# Shaping an antibody Fv against a FliN-like protein

The target is a protein from Sphingomonadales that contains a C-terminal domain like that of the flagellar motor switch protein FliN.

Target sequence: MSANRIRVSGQLSLGSRGLTLRTEDALWIIESDEPVDRFVGDEVIVEGNVIGLDRLRADWIGSTGEHAQGA

The site spans several strands and their neighbouring loops, mixing exposed backbone, charged side chains and small hydrophobic patches. The binder is an antibody Fv with a heavy and a light chain.

Starting design: VH: EVQLVQSGAEVKKPGSSVKVSCKASGGTFSNSYISWVRQAPGQGLEWMGAIDLEYGTTNYAQKFQGRVTITADESTSTAYMELSSLRSEDTAVYYCARLTVKYDPGEYWGQGTLVTVSS VL: NFMLTQPHSVSESPGKTVTISCTRSSGDIKRFDVQWYQQRPGSAPTTVIYENTNRSSGVPDRFSGSIDSSSNSASLTISGLKTEDEADYYCQSGDWDPPAEIFGGGTKLTVL

Predicted complex (target, then binder):
């Protein structure tokens, strides 16, 4: 990972400041090139690079664990 | 601890302008989102506009576009809202509200500034 | 733009539960965060719920927020009602195109 790359988890929301991730101790403003509407309202894991004081450019967003049934 | 302290009440004549200040203390000012909301007597809350201080980006409600200007001064940790061409229906209490920053997960409201527009 | 519709007033007895609705007229309620504010007479609003379901610091856990996609509405639920809960309550949501914040008309809660 690069020196400014982080992995954080929290509640993903859309509001006045755009896409945000509420973690245990911080609010991150998330920038993403891809549509992420399906994750809004979910607990997610975000990986990306810090690009500002409270901004994170995400290159990966995924749900915090879903148990898929086997085939 | 975050506090927002607004300037005092004002009495204005129709056609003039008013500039309300909102001084922030505590937390980090430079990445704040400051929203301005007014409330006419006996009425509900009405959004006027906001500034995102990290990027200096402003957005205004369509109703106020052209009459409202929102600015900030980082050196004094103060946001400003200026409303021009005042009318009697602009009589209201004007509030600033700060949305959360990285280390402070709440919203904070100023005490309000009464602006009375009368001839 | 859209409207957020709240009942003008609701009332309930101490110790009971009240729910205040906030219905979005167009666009999906889930698409944009809902906040709830409490305002006592002569006072500034204070935030009760932010980001749909999160309680602000110092707000008792008897306050809760929820979203119902089927009715395109948000709700503020207050259980164990106390006389100190008497206030006006506003929901707020928004949109991106163009960016806007919209408040509901407010609900006067009376605790009898």
């Amino acid at each position: 990972m690069s020196a400014n790359r982080i992995r954080v988890s929290g509640q993903l929301s859309l509001g006045s400041r755009g896409l945000t991730l509420r973690t245990e101790d911080a609010l991150w403003i998330i920038e993403s090139d891809e549509p992420v509407d399906r994750f809004v309202g979910d607990e997610v894991i975000v990986e990306g690079n810090v690009i500002g004081l409270d901004r994170l450019r995400a290159d990966w967003i995924g749900s915090t664990g879903e148990h898929a049934q086997g085939a | 601890e975050v506090q927002l302290v607004q300037s005092g009440a004002e009495v204005k004549k129709p056609g003039s302008s008013v500039k309300v200040s909102c001084k922030a203390s505590g937390g980090t000012f430079s990445n704040s989102y400051i929203s301005w909301v007014r409330q006419a007597p006996g009425q509900g809350l009405e959004w006027m506009g906001a500034i995102d201080l990290e990027y200096g980006t402003t957005n205004y409600a369509q109703k106020f576009q052209g009459r409202v200007t929102i600015t900030a001064d980082e050196s004094t940790s103060t946001a400003y809202m200026e409303l021009s061409s005042l009318r009697s229906e602009d009589t209201a209490v004007y509030y600033c509200a700060r949305l959360t920053v990285k280390y402070d997960p709440g919203e904070y409201w100023g005490q309000g500034t009464l602006v009375t527009v009368s001839s | 733009n859209f409207m957020l519709t709240q009942p003008h007033s609701v009332s309930e007895s101490p110790g009971k539960t009240v729910t205040i609705s906030c219905t979005r007229s167009s666009g999906d309620i889930k698409r944009f965060d809902v906040q709830w504010y409490q305002q006592r007479p002569g006072s500034a609003p204070t935030t009760v719920i932010y980001e749909n379901t999160n309680r602000s610091s110092g707000v008792p856990d008897r306050f809760s927020g929820s979203i119902d996609s089927s009715s395109n509405s948000a709700s503020l639920t207050i259980s164990g009602l106390k006389t100190e809960d008497e206030a006006d309550y506003y929901c707020q949501s928004g949109d991106w195109d163009p960016p806007a914040e919209i408040f509901g008309g407010g609900t006067k809660l009376t605790v009898l």

Numbering is sequential along each chain. The light chain meets the target's L14 to G18 stretch and pairs charges with target D37 and R22, while the heavy chain surrounds target R17 and reaches the target's L53 to R55 stretch. Every structure and every effect on binding here comes from a computational prediction, not a measurement. Each step mutates the best design so far and is compared with it.

## CDR-L1 beside target G15 and V40

Step 1 makes light F32L. The original phenylalanine rests against target G15. Predicted binding is weaker, so the phenylalanine stays. The variant cannot be placed on the target with confidence, which leaves its contacts unknown. Glycine exposes the backbone around it, and a flat ring probably covers that surface better than a branched leucine does.

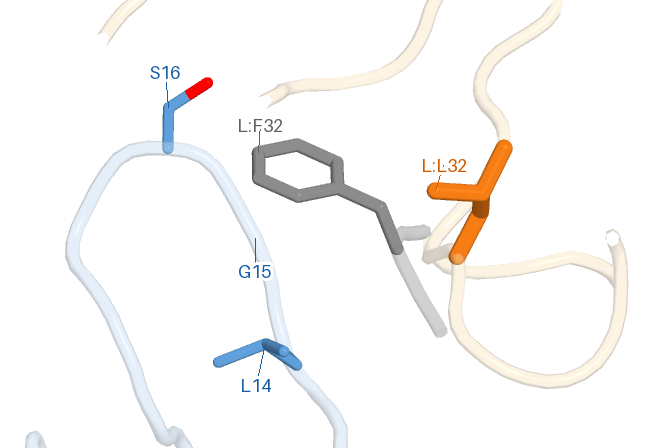
Light F32L laid onto the earlier design's pose near target L14, G15 and S16, with the old side chain gray, the new one orange and target residues blue. Only one of the repeated predictions is pictured each time, with dashes for its possible hydrogen bonds; the text counts only contacts that most of the models share.

Step 2 makes light K30Y, replacing a lysine that only grazes target V40. The mutation is predicted to be harmless, but brings no gain and is not kept. Tyrosine also just brushes V40, and elsewhere heavy Y55 gains a hydrogen bond to target E31. Light position 30 seems too peripheral for this exchange to matter.

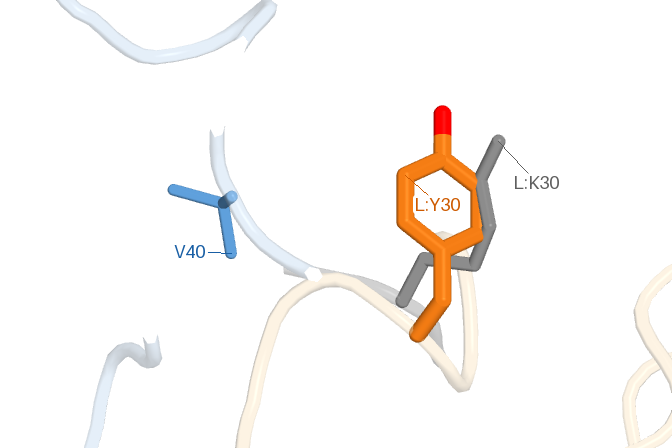
Light K30Y beside target V40.

## The heavy chain around target R17 and R55

Step 3 makes heavy D52Q in CDR-H2, where the aspartate forms a salt bridge with target R17. This is expected to hurt, and it is dropped. No reliable pose emerges for the variant. Glutamine is longer and uncharged, so it plausibly suits this arginine-rich surface less well.

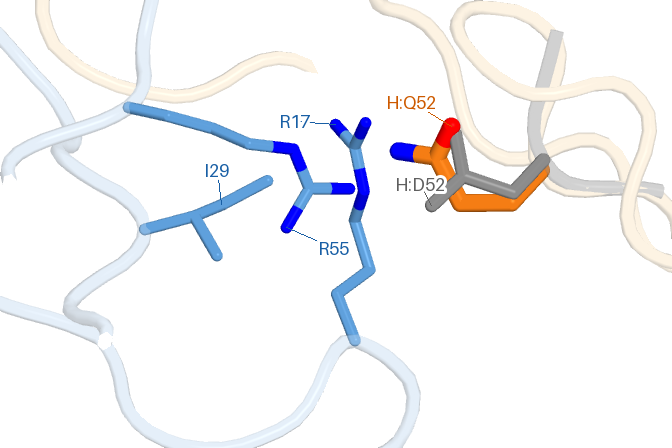
Heavy D52Q laid onto the earlier design's pose, with target R17, I29 and R55.

Step 4 makes heavy Y33T in CDR-H1. The tyrosine lies against target S16 and R17. The mutation is predicted to be harmful, and the starting design remains the best so far. Again the binding geometry is uncertain, but threonine is probably too short to reach what tyrosine reaches.

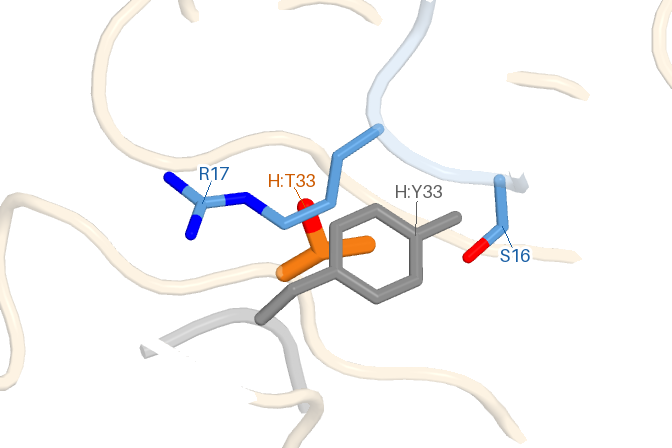
Heavy Y33T with target S16 and R17.

Step 5 makes heavy E54F. The glutamate sits close to target D54, which is also negatively charged. Predicted binding is stronger, and this becomes the best design so far. The phenylalanine leans on target R55. Elsewhere, heavy T28 meets target L53, heavy Y55 trades its contact with target R55 for a hydrogen bond to target E31, and light R31 settles against target D37.

The likely benefit is twofold: a charge repulsion disappears, and an aromatic ring makes a good partner for arginine. The salt bridge from heavy D52 to target R17 is lost, so that particular pairing appears dispensable in this arrangement.

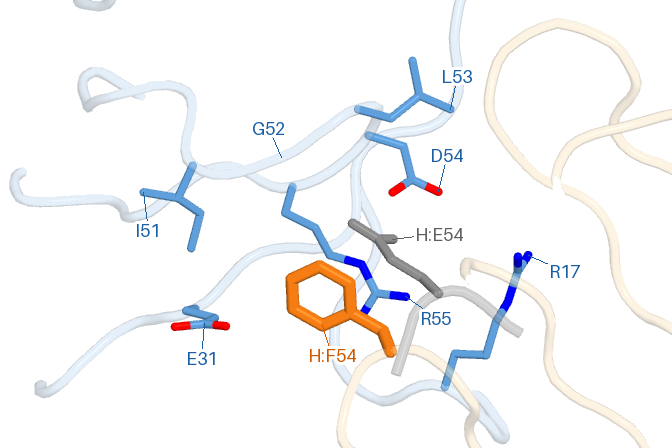
Heavy E54F with target R17, E31 and the stretch from I51 to R55.

Step 6 makes heavy L99D in CDR-H3, where the leucine presses against target R17. The mutation is expected to hurt, and leucine is retained. Aspartate still touches R17 but forms no salt bridge with it. Heavy N31 gains a hydrogen bond to target R55 and light E101 fits more closely against target S16, while light R31 loses its packing against target D37. A nearby opposite charge is evidently no guarantee of benefit: aspartate probably pays to shed its water and gets too little back.

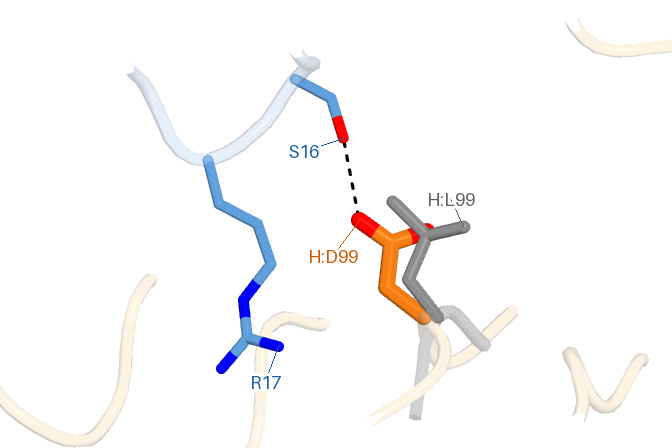
Heavy L99D with target S16 and R17.

Step 7 makes heavy N31Y in CDR-H1. The asparagine contacts target L53. This mutation is predicted to be helpful and is carried forward alongside heavy F54. Tyrosine covers target G52 as well as L53 and hydrogen-bonds to the L53 backbone. A broad side chain that combines packing with hydrogen bonding seems well matched to this loop.

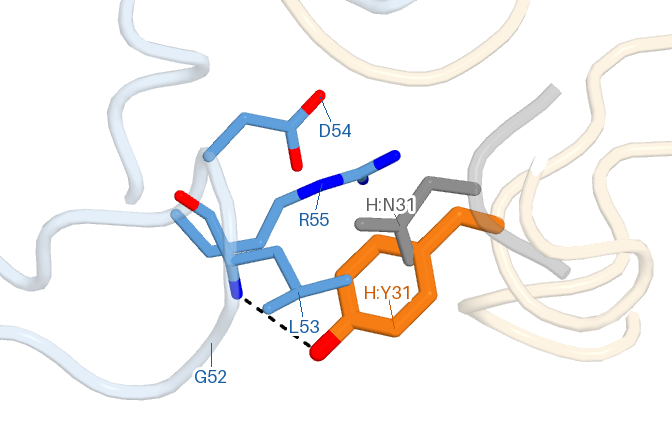
Heavy N31Y with target G52, L53, D54 and R55.

Step 8 makes heavy T100Y, at a residue whose backbone hydrogen-bonds to target R17. Predicted binding is weaker, so threonine stays. The tyrosine makes only glancing contact with R17, and the hydrogen bond is gone. Even a backbone contact can depend on the side chain, and here the bulkier residue may shift the loop.

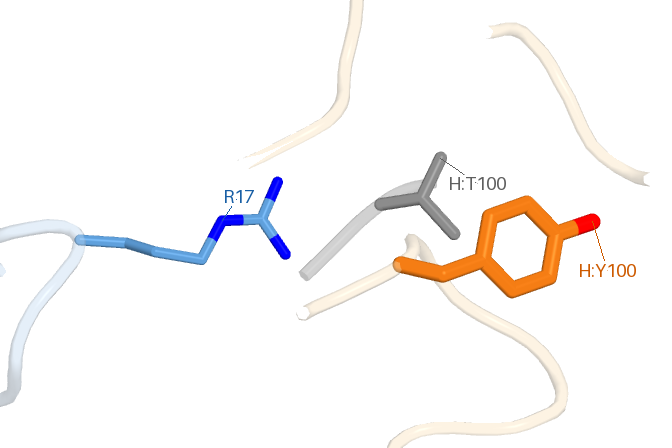
Heavy T100Y beside target R17.

## Both chains along target S13 to R22

Step 9 combines heavy Y33F with light D33E. The tyrosine lies on target S16 and R17, while the aspartate touches target L14 and shares a backbone-to-backbone hydrogen bond with it. Predicted binding is far weaker, and neither mutation is kept.

Heavy F33 retains the packing. Light E33 keeps the L14 contacts, extends over target S13 and G15, and hydrogen-bonds to target T20. Other contacts shift both ways: heavy D52 gains a salt bridge with target R55, for example, while light W96 loses a hydrogen bond to the backbone of target G15. These changes do not explain so large a loss, and this step alone cannot assign it to either mutation.

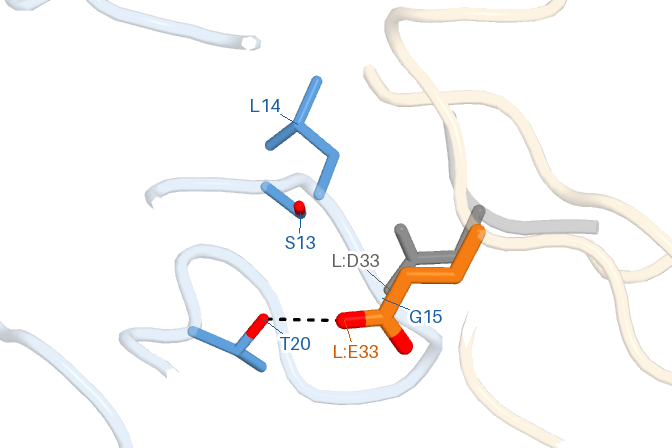
Light D33E with target S13, L14, G15 and T20.

Step 10 makes heavy Y33F alone, removing only the hydroxyl from the ring that lies on target S16 and R17. It is expected to hurt greatly, and tyrosine stays. Phenylalanine touches the same residues, so the contacts offer no explanation. Taken with step 4, the result suggests that this position needs both the ring and its hydroxyl. This mutation could account for the loss in step 9, leaving the effect of light D33E unresolved.

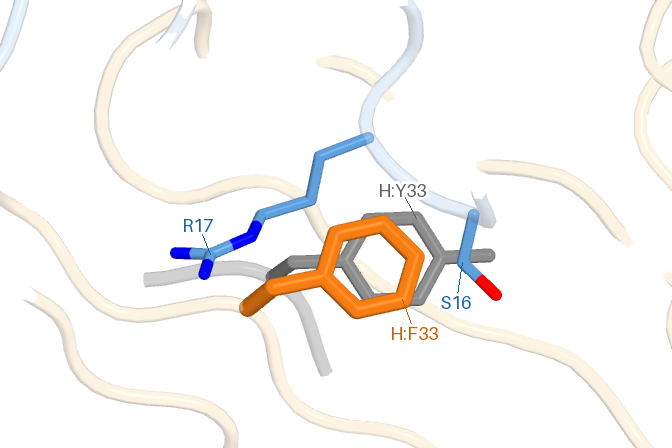
Heavy Y33F with target S16 and R17.

Step 11 pairs heavy P105E with light D33H. The proline just brushes target R22, and the aspartate has its packing and backbone bond with target L14. Together the mutations are expected to help, and both enter the best design so far.

Light H33 keeps the backbone bond, lies across target S13, L14, G15 and T20, and hydrogen-bonds to T20. Heavy E105 has no consistent contact with the target, but its neighbour, heavy D104, gains a salt bridge with target R22. Light R31 gives up packing against target D37 while gaining contact with target V40 and a backbone bond to target L14. Histidine's polar ring may fit this surface well, and removing proline may let CDR-H3 adjust, but neither mutation can be credited separately.

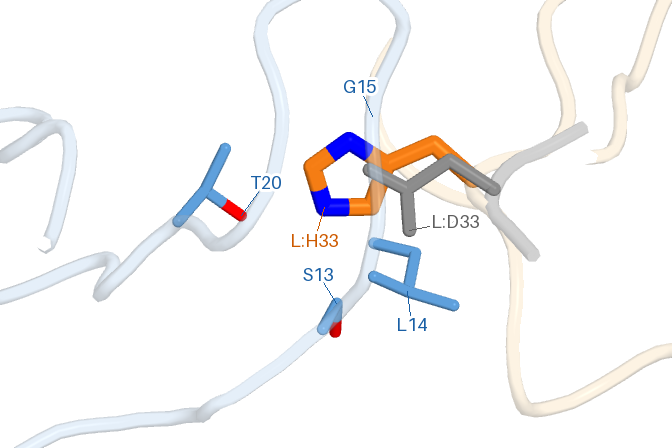
Light D33H with target S13, L14, G15 and T20.

## Target I51 to R55 and the neighbouring surface

Step 12 makes heavy F54W, enlarging the ring that rests on target R55. Predicted binding is essentially unchanged, so phenylalanine remains. Tryptophan keeps the R55 contact and also reaches target I51. Either uncharged aromatic apparently serves here, and the extra surface adds little.

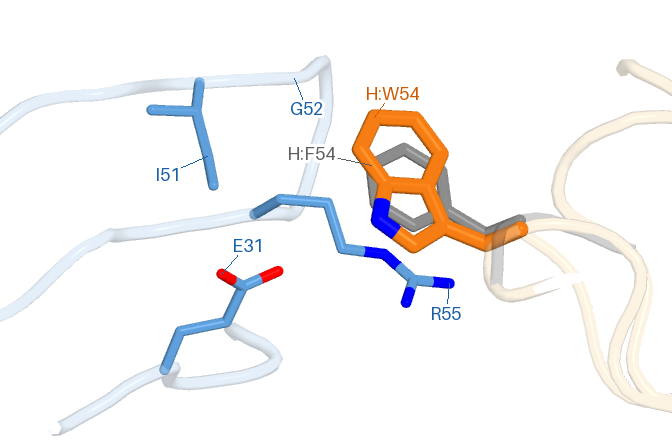
Heavy F54W with target E31, I51, G52 and R55.

Step 13 combines heavy V101H with light H33E. The valine sits against target L53 and D54, while the histidine covers target S13 to G15 and T20. The pair is predicted to be harmful and is discarded. Heavy H101 touches only L53, and heavy Y31 also loses contact with target D54. Light E33 preserves the hydrogen bonds to target L14 and T20 but no longer packs against S13 or T20. Looser packing is a plausible cause, though either mutation or both could be responsible.

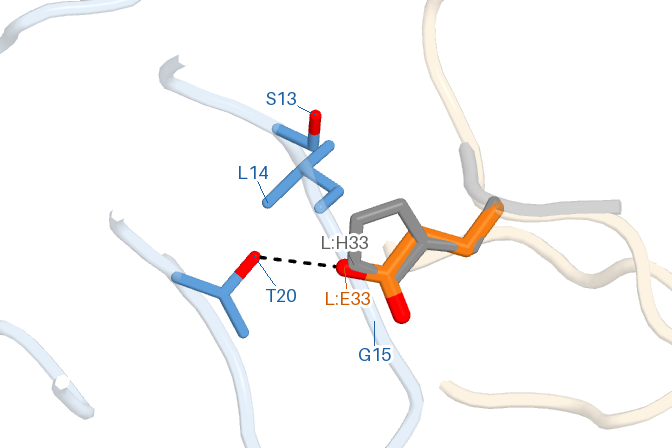
Light H33E with target S13, L14, G15 and T20.

Step 14 makes light Y50F, at a framework position that scarcely reaches target R22. It is predicted to be neutral and is not carried forward. Phenylalanine makes the same marginal contact. Unlike the hydroxyl of heavy Y33, this one appears to contribute little, so the cost of a substitution depends on its setting.

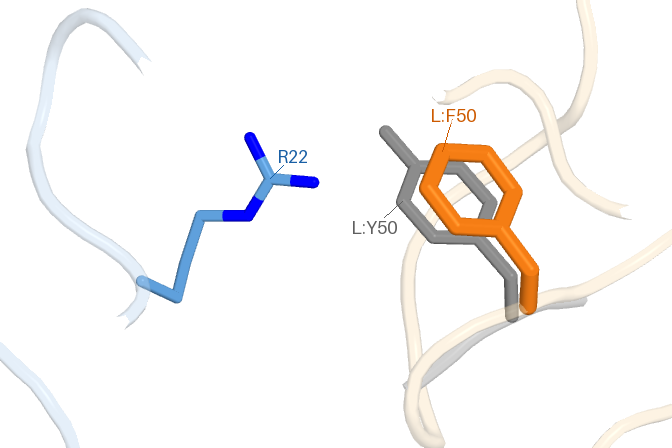
Light Y50F beside target R22.

Step 15 combines heavy Y31N with heavy L99V. The tyrosine spans target G52, L53 and D54 and hydrogen-bonds to the L53 backbone, while the leucine rests on target R17. Predicted binding is much weaker, and both mutations are dropped.

Heavy N31 makes hydrogen bonds to target R17, D54 and R55 but loses the ring's packing, and heavy V99 only skims target S16 and R17. The salt bridge from heavy D104 to target R22 also disappears, as do hydrogen bonds from light W96 and E101 to target G15 and S16, respectively. The new polar contacts apparently cannot offset these losses. Step 7 suggests that removing tyrosine contributes, but valine's share is unknown.

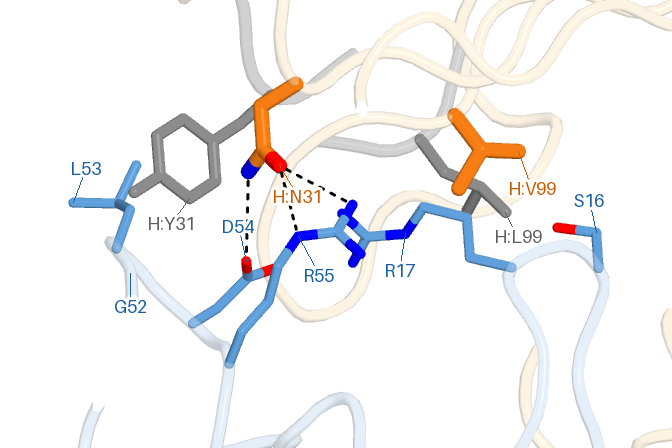
Heavy Y31N and heavy L99V with target S16, R17 and the stretch from G52 to R55.

## The whole interface

The best design overall comes from step 11. It carries heavy N31Y, E54F and P105E together with light D33H. Its predicted binding is far stronger than that of the starting design, and its interface is modelled with confidence.

Final design: VH: EVQLVQSGAEVKKPGSSVKVSCKASGGTFSYSYISWVRQAPGQGLEWMGAIDLFYGTTNYAQKFQGRVTITADESTSTAYMELSSLRSEDTAVYYCARLTVKYDEGEYWGQGTLVTVSS VL: NFMLTQPHSVSESPGKTVTISCTRSSGDIKRFHVQWYQQRPGSAPTTVIYENTNRSSGVPDRFSGSIDSSSNSASLTISGLKTEDEADYYCQSGDWDPPAEIFGGGTKLTVL

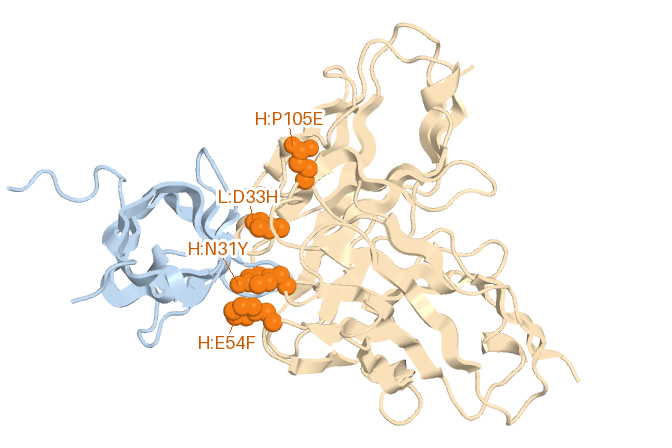
The final complex, with the target pale blue, the binder pale orange and the side chains that differ from the start as orange spheres.

Along the target's G52 to R55 stretch, the predictions favor aromatic side chains: tyrosine at heavy 31, and phenylalanine or tryptophan at heavy 54, with heavy V101 also packing on this stretch. Around target S16 and R17, they favor tyrosine at heavy 33, leucine at heavy 99 and threonine at heavy 100, with aspartate retained at heavy 52.

Over the target's S13 to T20 stretch, the favored design places the rings of light F32, H33 and W96, although the histidine is supported only in combination with heavy E105. Complementary charges complete the interface, with heavy D104 and light E51 facing target R22, and light R31 facing target D37.

The predictions argue against an acid at heavy 54 or 99, a bulky ring at heavy 100, loss of the ring at light 32, and trimming heavy Y33, even by its hydroxyl alone.